Nanobody design against a bacterial plasmid stabilization protein

The target, a bacterial plasmid stabilization protein: MPKRIRIAAEAEEELRSAIAWYNERRPKLGDELYAEAVDALDRLRETPVGAVPAHGSTAVPAPGSTAKDPVWRVFLKRFPYSVVYMVKGEEIQVIAFAHFKRRPGYWRK

The starting nanobody, numbered sequentially along its chain: QVQLQESGGGLVQPGGSLRLSCAASGSTFFFDKMGWYRQAPGKQRELVAAINYFRFTKYADSVKGRFTISRDNAKNTVYLQMNSLKPEDTAVYYCTASVLSLKREYWGQGTQVTVSS

The two are predicted to dock like this:
């Protein structure tokens, strides 16, 4: 069963800022980032852990993940970002939209 | 089955305000874009406003500064606050919601907005 997506305010702002930044560099480039991010989120609803073979995305444990508090991430294909999330019941909680240069685990509470 | 239900239409005097709401039900789909179109008698249907999941917005030039679109992602609901209404805003207003990954767009039945003295 597909799960609901909930995106933390901090993650929303990270993606919003990235989209704006790419659009400033080249028209519509941020729109491409948006489309790739939406596609990744939609696939997480159906396959929150595991491989997404056709698109090259695989959910792997993220820095700071533990057996009691699993944290997962998937990498975007064309952009240097990952979607960092937790699975809580019927909900996927996106806690970061992390650029590769950010400190691993910065999304900790 | 996805259903879009508009509410908030009606009759209002020029200069007045209305707030339209549209809730999407019947699915847990991730609606990446929601919006409003309108159609006046004898005219082509036109975009009024659109908003994506991350709240980036787009407005028709004729409504900029007077209308504000917003959404509640938890409720899959989109809103249109319409201020400083003019007789030319009279139309049937249709809610839309789209799922990018399925290349599908859903439409409501429409709600009448009439701006008249």
């Amino acid at each position: 069963m597909p799960k609901r997506i909930r995106i933390a305010a901090e993650a929303e702002e990270e993606l919003r800022s990235a989209i704006a930044w790419y659009n400033e560099r080249r028209p519509k480039l941020g729109d491409e980032l948006y489309a790739e991010a939406v596609d990744a989120l939609d696939r997480l609803r159906e396959t929150p852990v595991g491989a997404v073979p056709a698109h090259g995305s695989t959910a792997v444990p993220a820095p700071g993940s533990t057996a009691k508090d699993p944290v997962w991430r998937v990498f975007l294909k064309r952009f240097p970002y990952s979607v960092v999330y937790m699975v809580k019941g019927e909900e996927i909680q996106v806690i970061a939209f992390a650029h590769f240069k950010r400190r691993p685990g910065y999304w900790r509470k | 089955q996805v259903q879009l239900q508009e509410s908030g239409g009606g009759l209002v005097q020029p200069g007045g305000s209305l707030r339209l709401s549209c809730a999407a039900s019947g699915s847990t789909f991730f609606f990446d874009k929601m919006g409003w179109y309108r159609q006046a008698p004898g005219k082509q249907r036109e975009l009024v406003a659109a908003i994506n999941y991350f709240r980036f917005t787009k407005y028709a030039d004729s409504v900029k500064g007077r209308f504000t679109i917003s959404r509640d992602n938890a409720k899959n609901t989109v809103y249109l606050q319409m201020n400083s209404l003019k007789p030319e805003d009279t139309a049937v207003y249709y809610c839309t919601a789209s799922v990018l990954s399925l290349k599908r767009e859903y439409w409501g039945q429409g709600t009448q907005v009439t701006v008249s003295s």

All structures and effects described here came from a structure prediction model, and real binding may differ.

1. The first variant combined three nanobody mutations: F to R at position 30 in CDR1, N to M at position 52 in CDR2, and S to R at position 101 in CDR3. On the target, F30 had packed against V38 and L41, N52 had touched Y34, and S101 had hydrogen-bonded to D42. The combination was predicted to diminish binding and gave no reliable pose. A charge against hydrophobic V38 and L41 may have been costly, but no mutation could be singled out.

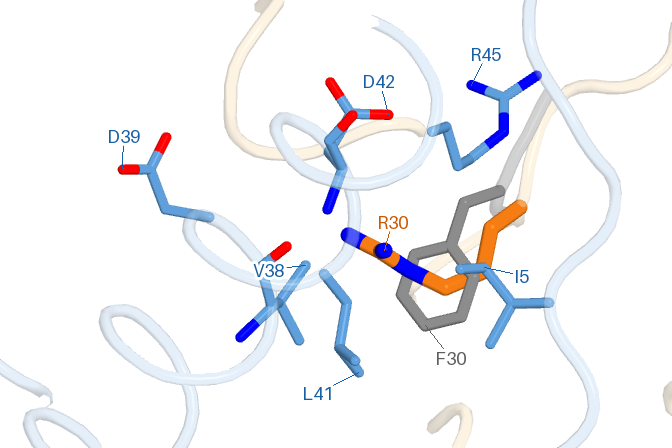
F to R at position 30 near target V38, L41 and D42, overlaid on the earlier pose, with the old side chain gray, the new one orange and the target's residues blue. Dashes in these pictures mark polar contacts in a single prediction; the discussion ignores those that don't recur across predictions.

2. Next came S to N at position 101 alone, replacing the hydroxyl that bonded to target D42. This variant underperformed the starting design in silico, and its placement was uncertain. Asparagine can also donate hydrogen bonds, so perhaps its geometry suited D42 less well.

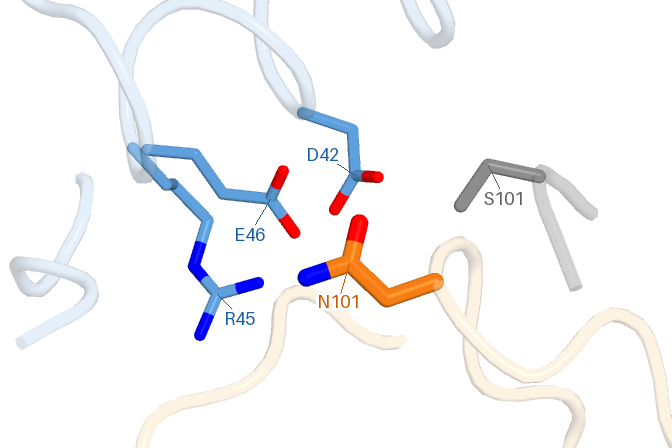
S to N at position 101 near target D42, R45 and E46, overlaid on the earlier pose.

3. In CDR2, Y to Q at position 53 replaced a ring resting on I7, in a target strand. The nanobody was predicted to bind more weakly, with no dependable pose. A flexible, polar amide was probably a poor partner for that hydrophobic side chain.

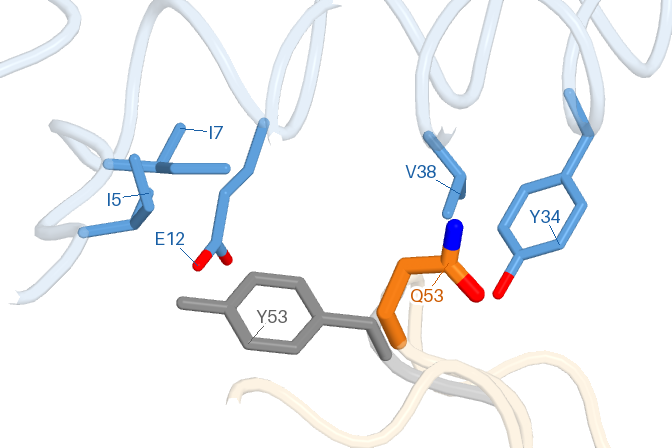
Y to Q at position 53 near target I5 and I7, overlaid on the earlier pose.

4. F to L at position 56, also in CDR2, changed the residue lying against R16 and I19 on a target helix. The mutation was predicted to diminish binding, and the model could not settle on a complex. Leucine is still hydrophobic, but may have covered these side chains less well than a broad, flat ring.

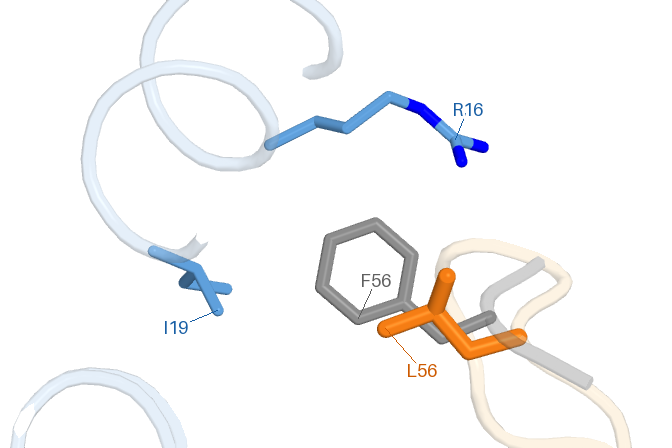
F to L at position 56, with target R16 and I19.

5. In CDR1, T to I at position 28 altered a residue that hydrogen-bonded to target R45 through both backbone and side chain. The variant underperformed in silico and had no trustworthy pose. A purely hydrophobic group may have been unwelcome beside the arginine's charge.

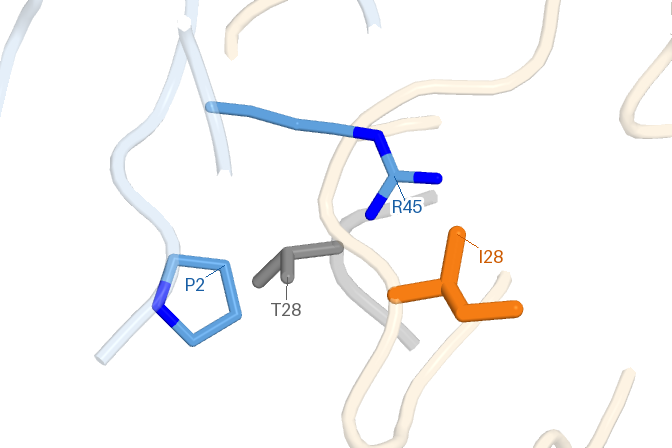
T to I at position 28, with target P2 and R45.

6. S to I at position 101 again replaced the hydrogen-bond partner of target D42. Weaker binding was predicted, without a clear placement. Isoleucine has nothing polar to offer a carboxylate, which was a likely reason. The starting design remained the running best.

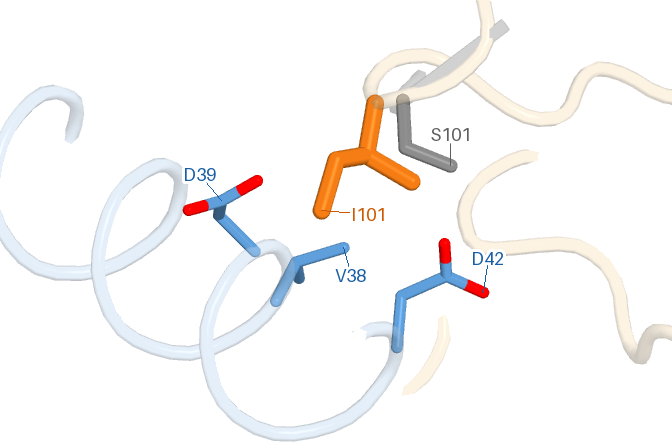
S to I at position 101 near target V38, D39 and D42, overlaid on the earlier pose.

7. N to T at position 52 changed a CDR2 residue that packed against target Y34. This mutation was predicted to boost binding, and the variant became the running best. T52 touched the same tyrosine, so the contacts did not explain the gain. Its compact, branched shape may have fitted the ring or supported the loop better.

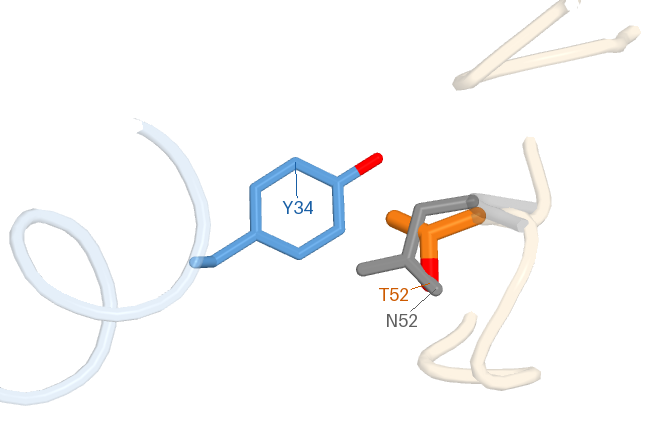
N to T at position 52, with target Y34.

8. With T52 in place, the next mutation was S to K at position 101, where serine had touched and hydrogen-bonded to target D42. The variant was predicted to bind far more tightly and became the running best. K101 formed a salt bridge with D42, and that charge pairing probably drove the gain. Arginine, also positive, had been tried here only alongside other mutations. Elsewhere, nanobody T28 reached target P2 but lost its side-chain bond to R45. F30 traded target I5 for D42 and R45, and F54 lost touch with target E12.

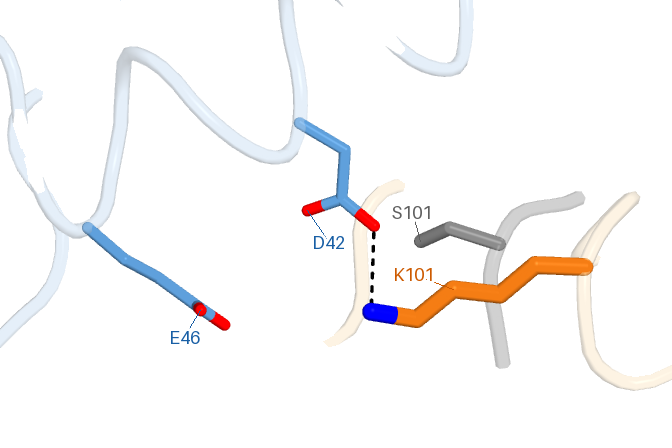
S to K at position 101, with target D42 and E46.

9. F to Y at position 54 added a hydroxyl to a CDR2 ring nestled among target I7, L15, Y34, A37, V38, L41 and F97. It was predicted to diminish binding sharply, and no reliable pose emerged. This largely hydrophobic pocket, between the helices and strands, probably had neither room nor a partner for the hydroxyl.

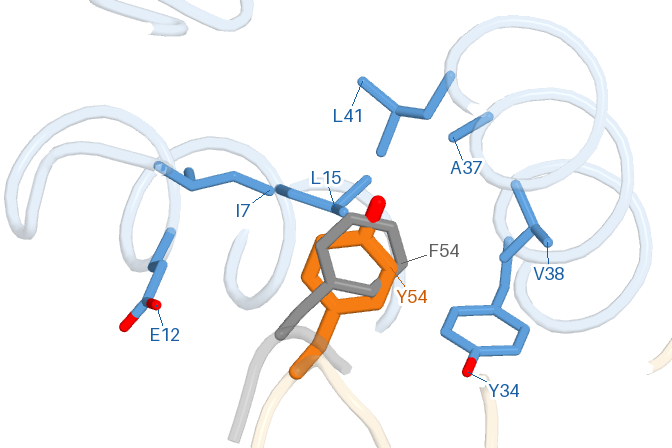
F to Y at position 54, with target I7, L15, Y34, A37, V38 and L41.

10. T to D at position 28 replaced a residue that touched target P2 and bonded to R45 through its backbone. The variant underperformed the running best by a wide margin in silico. D28 kept the backbone bond, but lost P2 and made no salt bridge with R45. Nanobody F54 and R55 gained backbone bonds with target R16, while D32 lost a hydrogen bond to target Y34 and Y53 lost its contacts with target I5. The cost may have come from this wider shift more than from aspartate itself.

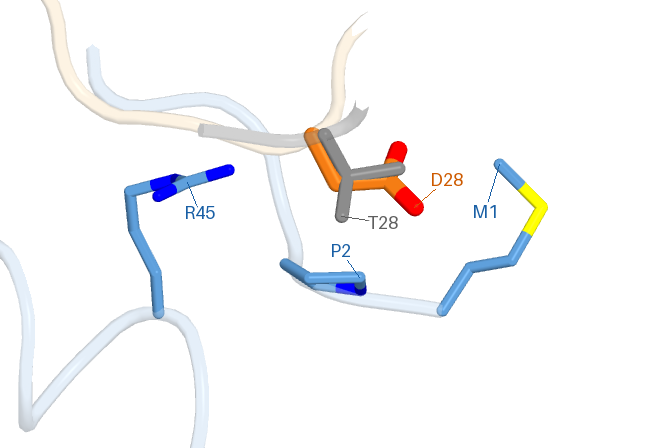
T to D at position 28, with target M1, P2 and R45.

11. Three mutations came together: F to I at position 54, R to P at position 55, and L to M at position 100. F54 had filled the pocket, R55 had formed a salt bridge with target E12, and L100, in CDR3, had packed on target A35 and V38. Much weaker binding was predicted. I54 no longer reached A37, V38 or F97. P55 touched E12 and made a backbone bond with target R16, but the salt bridge was gone, and M100 exchanged V38 for Y34. Nanobody D32 also lost a bond to Y34, and F56 lost target L15. An underfilled pocket and the missing charge pair were both plausible causes.

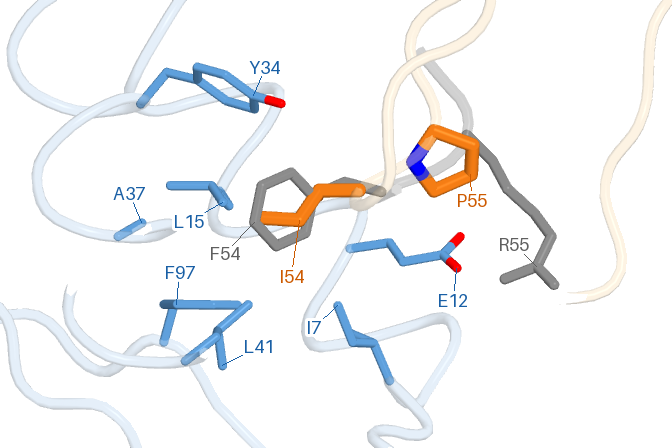
F to I at position 54 and R to P at position 55, with target I7, E12, L15 and Y34.

12. The next variant carried F to Y at position 29, R to G at position 55, and K to S at position 101. F29, in CDR1, had only grazed target R45, while R55 and K101 had paired with E12 and D42. The set was predicted to diminish binding greatly and left the pose unresolved. Removing both salt bridges was a likely cause, especially as serine had already trailed lysine at position 101.

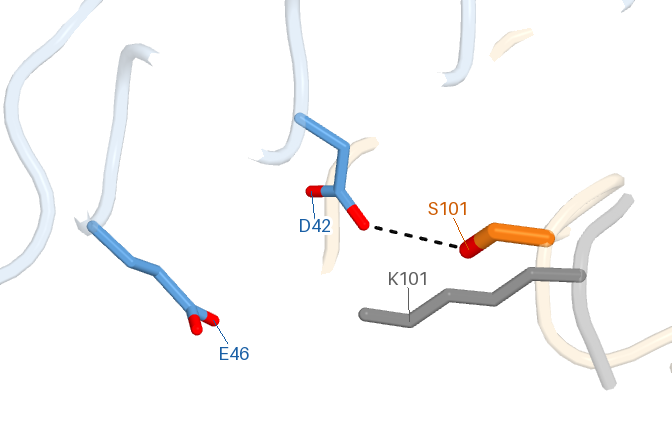
K to S at position 101, with target D42 and E46.

13. In CDR1, D to T at position 32 changed a residue that touched target V38 and hydrogen-bonded to Y34 through backbone and side chain. This variant was predicted to bind far more weakly, with no convincing placement. Threonine probably could not reproduce the carboxylate's bond to the tyrosine.

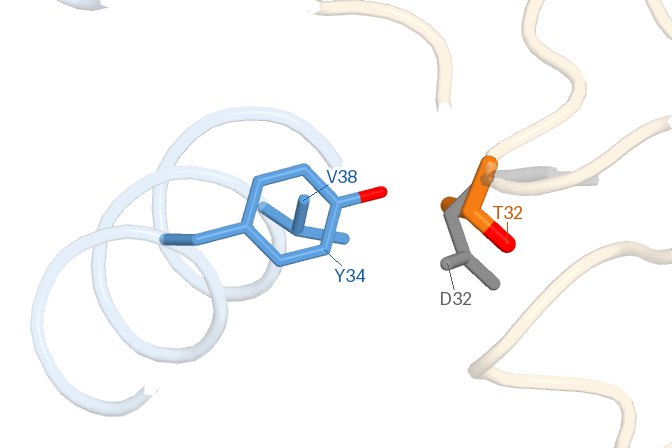
D to T at position 32, with target Y34 and V38.

14. F to L at position 30 was combined with T to I at position 52 and L to S at position 100. F30 had covered target V38, L41, D42 and R45, T52 had touched Y34, and L100 had rested on A35 and V38. In silico, the variant underperformed badly and found no dependable pose. Smaller side chains at 30 and 100 may have uncovered the helix around V38, though the effects could not be separated.

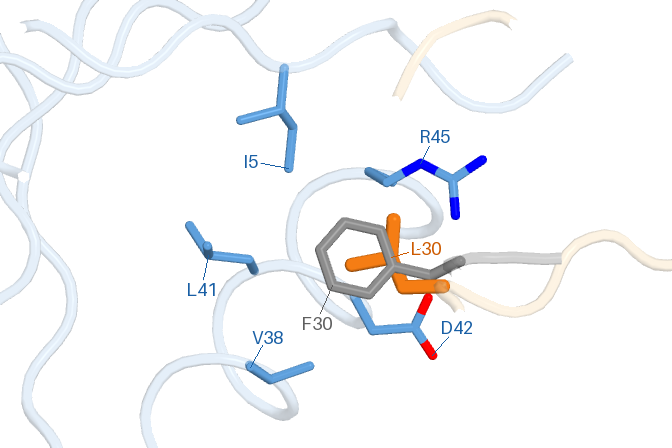
F to L at position 30, with target I5, V38, L41, D42 and R45.

15. Another variant joined F to W at position 30, F to Y at position 54, and R to N at position 55. The old residues had covered the helix around target V38, filled the pocket and paired with target E12, respectively. Binding was predicted to diminish steeply, and the pose was uncertain. Y54 had done similar harm alone, so little could be learned about the other two mutations.

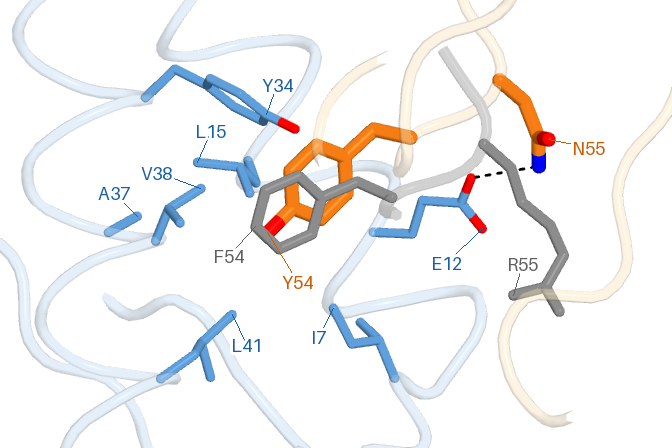
F to Y at position 54 and R to N at position 55, with target I7, E12, L15 and Y34.

16. T to D at position 28 was paired with F to D at position 29 and Y to I at position 53. T28 had contacted target P2 and R45, F29 had brushed R45, and Y53 had packed on I5 and I7 while bonding to the backbone of I5. The variant outperformed the running best in silico and replaced it. D28 kept both P2 and the backbone bond to R45, D29 only skimmed R45, and I53 just reached I7. Nanobody framework residue A74 newly touched target R4. Extra negative charge near R45 may have helped, but neither aspartate formed a salt bridge, and the contacts did not clearly explain the gain. Since D28 alone had been harmful, its effect apparently depended on the accompanying mutations.

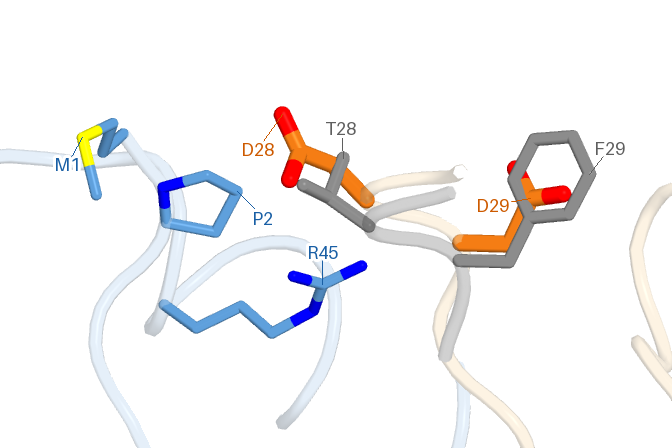
T to D at position 28 and F to D at position 29, with target M1, P2 and R45.

17. On that background came D to N at position 28, F to W at position 30, and I to H at position 53. D28 had contacted target P2 and R45, F30 had spanned I5, V38, L41, D42 and R45, and I53 had lightly touched I7. The variant was predicted to bind much more weakly and could not be placed reliably. Tryptophan may have been too bulky, but it was never tested alone.

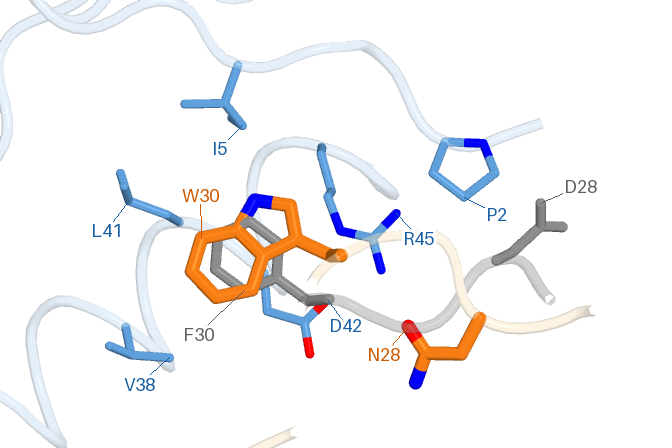
F to W at position 30 and D to N at position 28 near target P2, V38 and R45, overlaid on the earlier pose.

Variant 16 was the best overall, carrying D28, D29, T52, I53 and K101. It was predicted to bind far more tightly than the starting nanobody, with a confidently modelled interface.

Its sequence: QVQLQESGGGLVQPGGSLRLSCAASGSDDFFDKMGWYRQAPGKQRELVAAITIFRFTKYADSVKGRFTISRDNAKNTVYLQMNSLKPEDTAVYYCTASVLKLKREYWGQGTQVTVSS

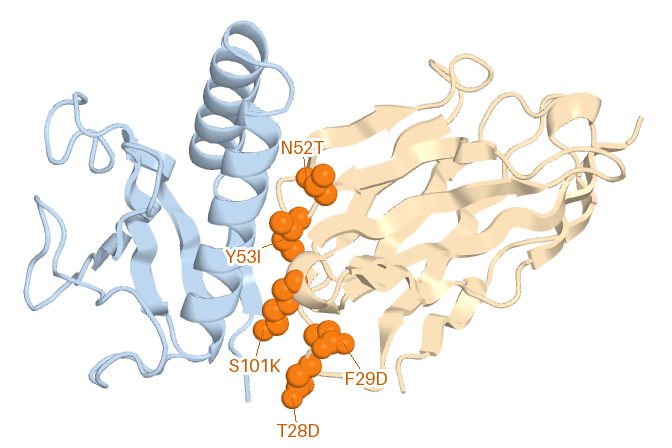
The final complex, with the target pale blue, the nanobody pale orange and the side chains that differ from the start as orange spheres.

Against this target, the predictions favored a hydrophobic core flanked by charge pairs. Nanobody F54 filled the pocket lined by target I7, L15, Y34 and their neighbors. F30 and L100 covered the helix around target V38, and F56 lay on L15, R16 and I19. On either side, K101 paired with target D42 and R55 with E12, and the lysine gave the largest single gain. At target Y34, the predictions favored an aspartate hydrogen bond from position 32 and a compact threonine at 52. D28, D29 and I53 were favored only as a set.

The predictions argued against a hydroxyl on the ring at 54, leucine at 56, threonine at 32, glutamine at 53, isoleucine or a lone switch to aspartate at 28, and uncharged residues at 101. Every variant that replaced F30, R55 or L100 also fared worse, but each carried other mutations, so the case for keeping those three was less direct.